# Fitting a minibinder to a ricin B lectin domain

A surface that mixes exposed hydrophobic side chains, backbone polar groups and charges of both signs poses a problem: a binder must cover the nonpolar parts while replacing the hydrogen bonds that the polar parts make with water. Here that surface belongs to a ricin B lectin domain-containing protein from Pleosporales, and the binder has 77 residues.

Target sequence: MANFNSSFWYHLYVNQNEKAGLSGTNLYNNNNTTGAVFFTTFSTDDSAQRWQWYGVTSTTYVLRCKEGGPNAFLSTKFEPKESTPGQTQALMVRGNVSDDSVFWEVSPWGDGTFFLDNSENGTSWHLEKKGNGLLTLSSNITAPRPGQRWSFKAIEPINDAAFSTIDVRITKLIMLS

Starting binder: MKFRKFFFKVSKENREAAKKVINFLYLKIGEEYMGLDDIFKLEADPDGSTLSIADEFDFEKLSPEIREVIKKHAKEI

All structures and outcomes are computed rather than measured, with each substitution's effect inferred from the predicted interface.

Initially, the binder's first helix lays K19 and I22 against target F38, while its R15 and K19 pair with an acidic patch of target D45, D46 and E67. Its second strand runs past target N132, T40 and T41. Each trial modifies the best design so far, the incumbent, and is compared with it.

## Trial 1: A44M

A44M, in the binder's second strand, is computed to be unfavorable and is dropped. Alanine rests against target T40, whereas the methionine variant cannot be placed reliably. The longer side chain may lack room.

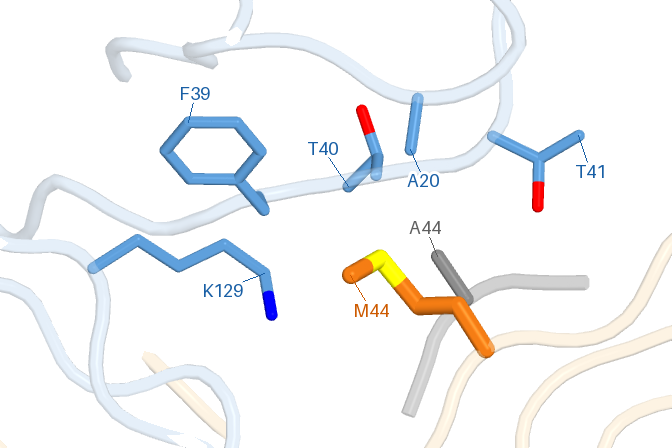
A44M near target T40 and T41, with the old side chain gray, the new one orange and target residues blue. Only one of the repeated predictions is pictured each time, with dashes for its possible hydrogen bonds; the discussion ignores those that don't recur across predictions.

## Trial 2: N23Q and L42I

With N23Q in the first helix and L42I in the second strand, predicted binding is stronger, and both are kept. Glutamine preserves hydrogen bonds to the backbone of target L27 and A36. Isoleucine preserves packing against target F38 and a backbone hydrogen bond with target N132. Elsewhere, binder P46 meets target K19, and binder G48 and S49 bond to target T41. A subtle reseating may explain the gain, but neither substitution can be credited alone.

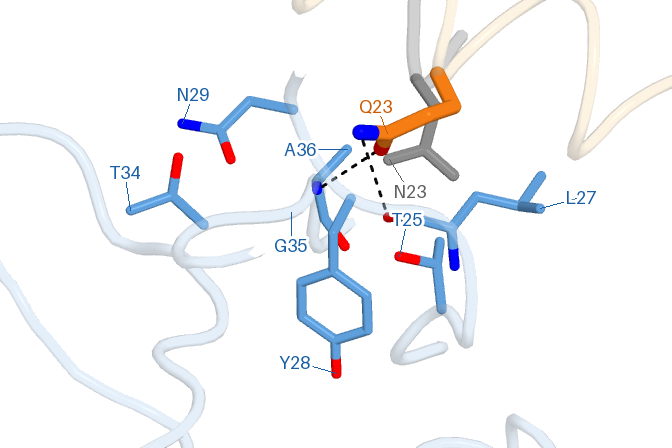
N23Q beside target L27, Y28 and A36.

## Trial 3: I22V and K41N

The helix substitution I22V with the strand substitution K41N is predicted to be strongly deleterious, so the incumbent stands. The original residues touch target F38 and N132, respectively. The variant yields no dependable complex, leaving the cause unresolved.

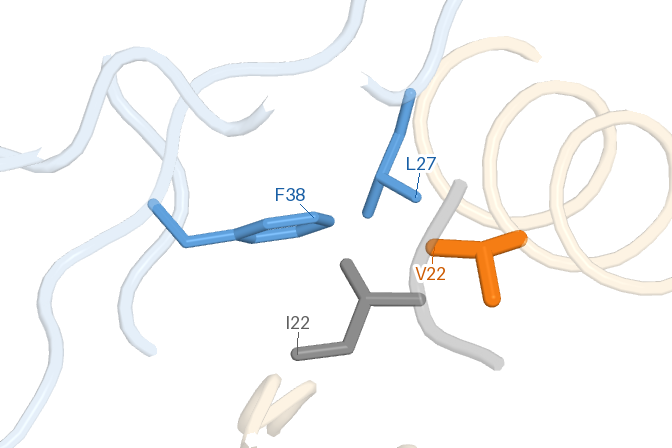
I22V with target L27 and F38.

## Trial 4: V10N and F40L

Combining V10N in a loop with F40L in the second strand outperforms the incumbent in silico, and both carry forward. Unlike valine, the asparagine grazes target T41, F42 and S43. Leucine only brushes target L134, against which phenylalanine packed, and binder D37 loses its packing with target K130. These contacts do not explain the improvement.

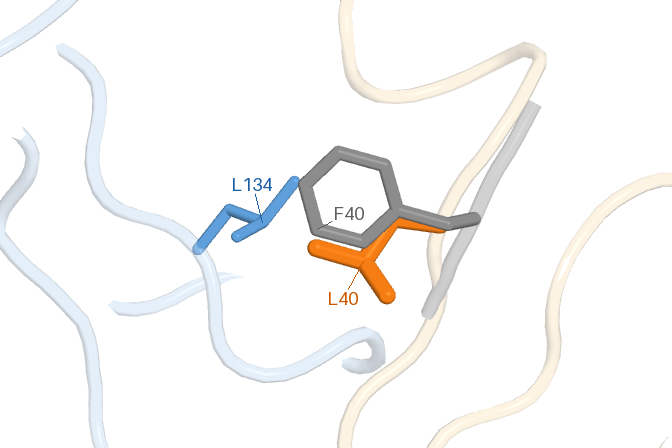
F40L next to target L134.

## Trial 5: P46E

The loop substitution P46E is computed to be favorable and joins the incumbent. Proline merely lies against target K19; glutamate keeps that contact and adds a salt bridge. Charge pairing plausibly outweighs the hydrogen bonds lost between binder S49 and target T41, although firmer packing by binder N10 and L40 may contribute.

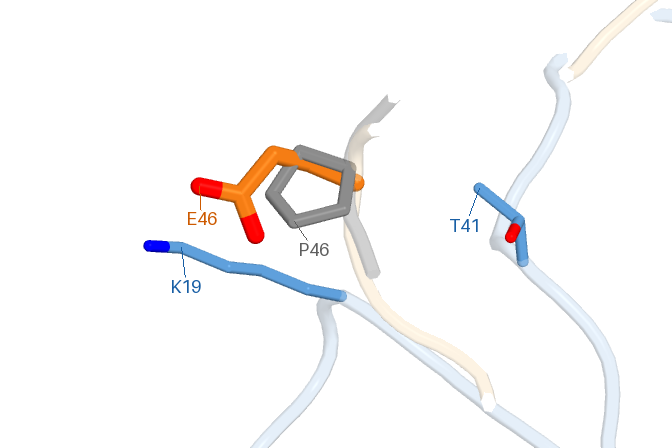
P46E with target K19 and T41.

## Trial 6: N10A, Q23N, Y26F and E46P

Together, N10A, Q23N, Y26F and E46P weaken predicted binding and are discarded. Alanine gives up contact with target T41, and proline forfeits the salt bridge to target K19. On the helix, asparagine retains the hydrogen bonds of position 23, but phenylalanine lacks tyrosine's hydroxyl and loses bonds to target Q89 and the V37 backbone. Any of these losses could matter.

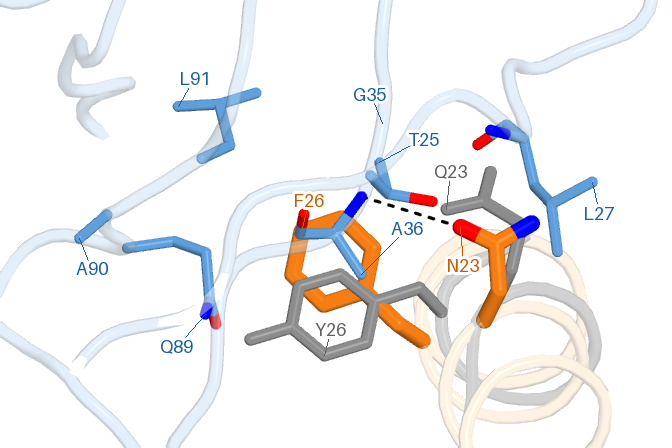
Q23N and Y26F among target L27, A36, Q89 and L91.

## Trial 7: R15E, Y26M, D37Q and D45E

The set R15E, Y26M, D37Q and D45E underperforms severely in silico and is rejected. No reliable binding arrangement emerges. In the incumbent, R15 pairs with target D45 and D46, so reversing its charge probably creates repulsion. The set also removes the tyrosine that bonds to target Q89 and the loop charge that pairs with target K130. Binder D45 bonds to target T41 through its backbone, which glutamate could in principle preserve.

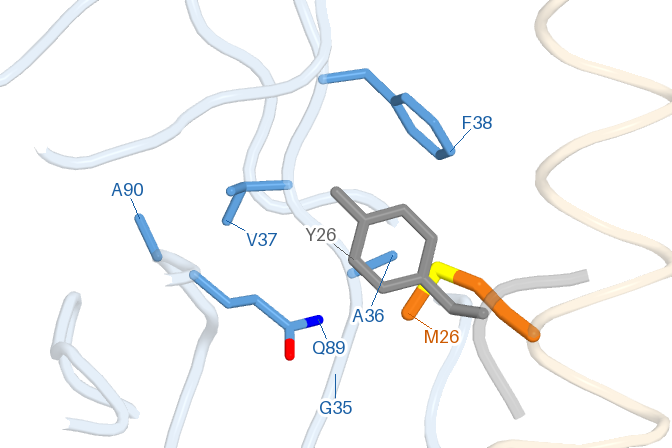
Y26M near target A36, V37 and Q89.

## Trial 8: I22V and K41N

Applied to the current incumbent, I22V and K41N are predicted to be neutral and are not adopted. Valine still meets target F38 and asparagine still meets target N132. Target D46 loses both a salt bridge with binder K19 and a like-charge approach from binder E16. The same pair fares far worse in trial 3, which suggests that the intervening V10N, F40L and P46E make the design more tolerant.

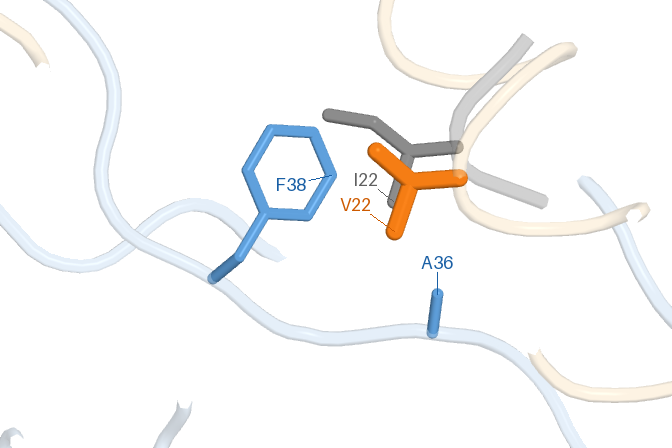
I22V with target A36 and F38.

## Trial 9: K19V, K41R, I42T and E46L

With K19V, K41R, I42T and E46L, predicted binding is much weaker, and none is retained. Valine on the helix packs against target L27 and F38 but surrenders salt bridges to target D46 and E67. Leucine likewise cannot pair with the charge of target K19. On the strand, arginine keeps contact with target N132, while threonine loses target L134. Lost charge pairing and reduced hydrophobic cover are both plausible causes.

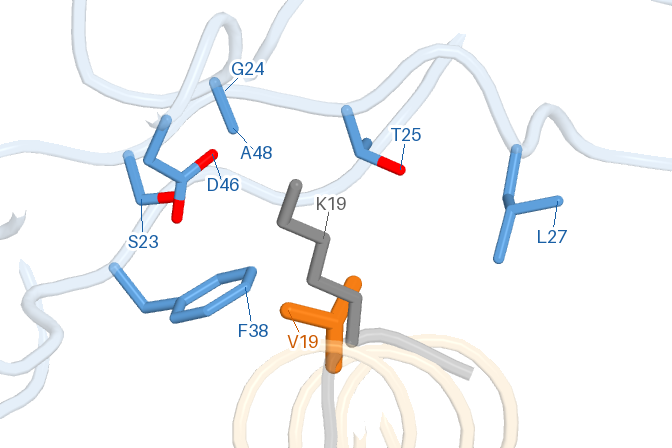
Binder K19V near target L27, F38 and D46.

## Trial 10: Q23N, G30L, Y33K and K41N

The combination Q23N, G30L, Y33K and K41N is predicted to be beneficial and becomes the incumbent. Binder N23 now bonds to target T25 and reaches target F38, leaving the backbone partners it used earlier. Farther along the helix, binder L27 gains packing against target Y28 and G35, and L30 skims target L91. Loop residue K33 has no lasting contact, and N41 stays against target N132. Since Q23N also appears in the losing trial 6, the benefit may lie in the rearranged helix contacts rather than in asparagine itself.

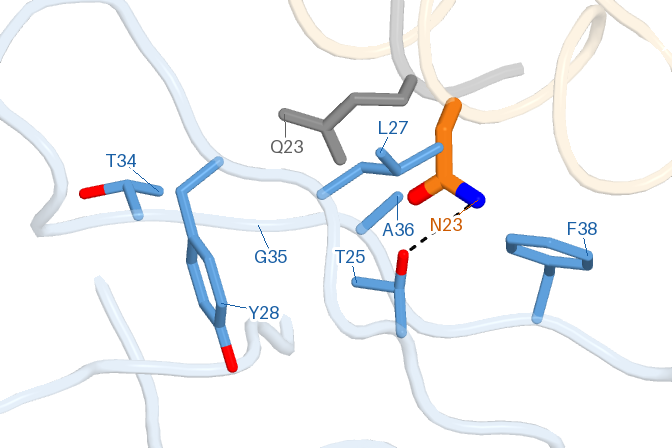
Q23N beside target T25, L27 and F38.

## Trial 11: N23L, L36I and E46R

Introducing N23L, L36I and E46R is computed to be highly unfavorable, leaving the incumbent unchanged. Leucine cannot hydrogen-bond to target T25, and arginine brings positive charge close to target K19. Closer packing of loop residue I36 against target L134 apparently cannot compensate.

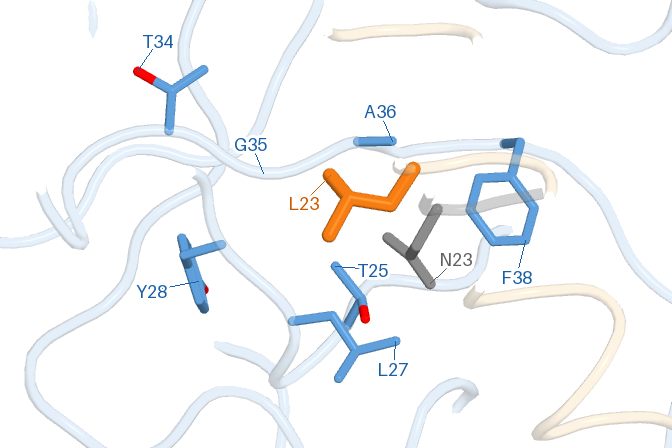
N23L among target T25, L27, Y28 and G35.

## Trial 12: N23R, G35N and S49L

A variant carrying N23R, G35N and S49L outperforms the incumbent in silico and replaces it. Arginine keeps asparagine's contacts, adds hydrogen bonds to target N26 and the G24 backbone, and forms a salt bridge with target E67. Its long, cationic side chain suits this mixture of nonpolar surface and hydrogen-bond acceptors. In the third strand, L49 settles against target T40, while loop residue N35 only grazes target S83. Arginine offers the most visible explanation, although it is not tested alone.

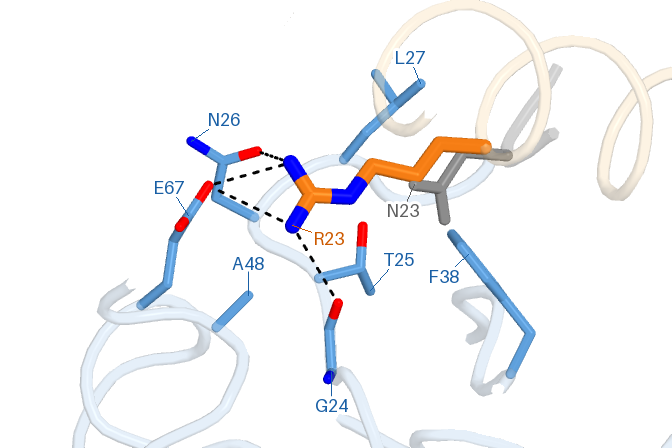
N23R with target G24, T25, N26, F38 and E67.

## Trial 13: I22E, R23K, L40Y and A44M

Jointly, I22E, R23K, L40Y and A44M are predicted to be severely deleterious and are set aside. The variant has no trustworthy placement, so explanations rest on the incumbent. Glutamate would put a charge against target F38, lysine offers fewer hydrogen-bond donors than arginine, and tyrosine adds bulk near target L134. A44M is already unfavorable alone in trial 1.

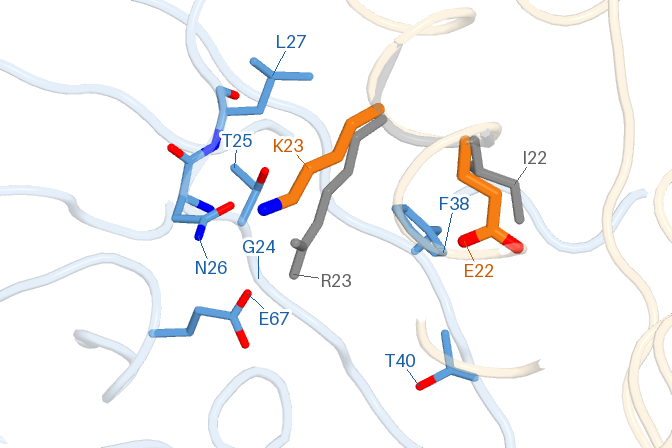
R23K and I22E, with the variant laid onto the earlier design's pose, near target T25, F38 and E67.

## Trial 14: I42F and L49K

The strand substitutions I42F and L49K make predicted binding far weaker, and neither is kept. Phenylalanine still touches target F38 and L134, but the backbone hydrogen bond to target N132 disappears. Lysine exchanges packing against target T40 for a hydrogen bond. Binder A44 also leaves target T40, and binder R15 leaves target S43, suggesting that the larger side chains unseat this edge of the interface.

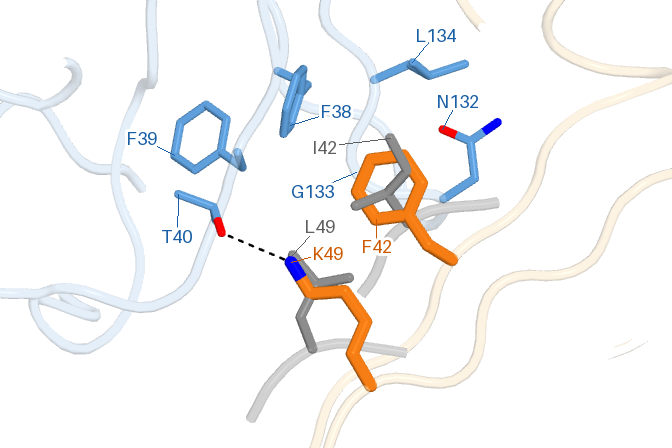
I42F and L49K near target F38, T40, N132 and L134.

## Trial 15: R23M and D45L

The pair R23M and D45L underperforms by a wide margin in silico and is discarded. Methionine packs against target L27, Y28, G35 and A36 but loses arginine's hydrogen bonds and salt bridge. Binder L45 retains the backbone bond to target T41, making position 23 the likelier source of the loss.

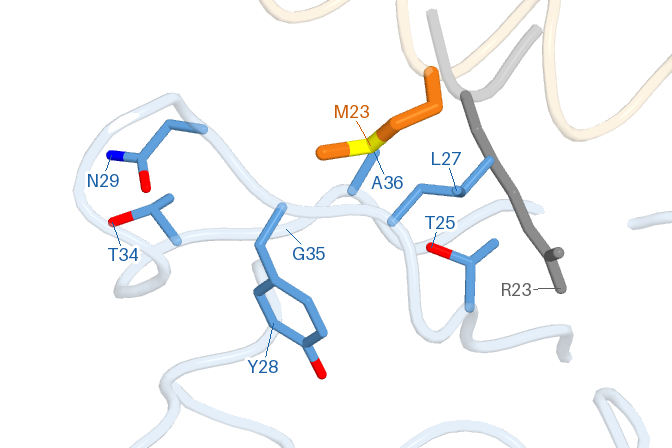
R23M beside target T25, L27, Y28 and A36.

## The resulting design

The best design comes from trial 12, with predicted binding far stronger than at the start. It carries V10N, N23R, G30L, Y33K, G35N, F40L, K41N, L42I, P46E and S49L, and its interface is modelled with confidence.

Final binder: MKFRKFFFKNSKENREAAKKVIRFLYLKILEEKMNLDDILNIEADEDGLTLSIADEFDFEKLSPEIREVIKKHAKEI

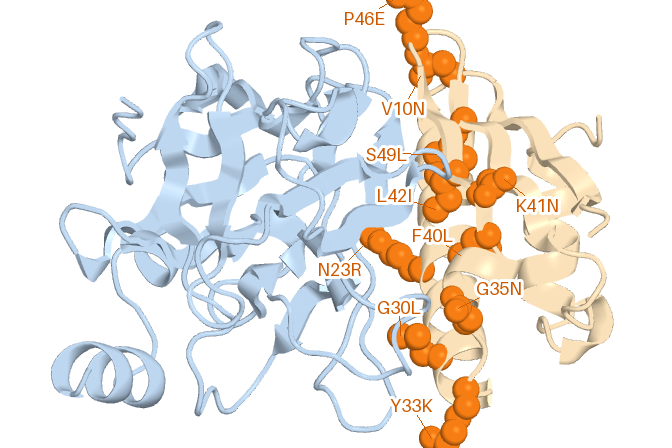
The final complex, with the target pale blue, the binder pale orange and side chains that differ from the start as orange spheres.

## What this target wants from a binder

The predictions favor a helix with positive side chains at binder positions 15, 19 and 23, facing target D45, D46 and E67. At position 23, they favor hydrogen-bond donors, particularly arginine, which also reaches target G24, T25 and N26. Nearby, they favor a nonpolar residue at 22 against target F38 and a tyrosine at 26 bonding to target Q89.

Along the binder's strands, the favored pattern is isoleucine at 42 with its backbone bonded to target N132, and a small alanine at 44 and leucine at 49 against target T40. Acidic loop residues at 37 and 46 complement target K130 and K19.

The predictions disfavor added bulk at 42 or 44, charge at 22, nonpolar replacements at 19 or 23, and charge reversal at 15 or 46. Only A44M and P46E are tested singly, so the other preferences are inferences from combinations and may shift with the surrounding sequence.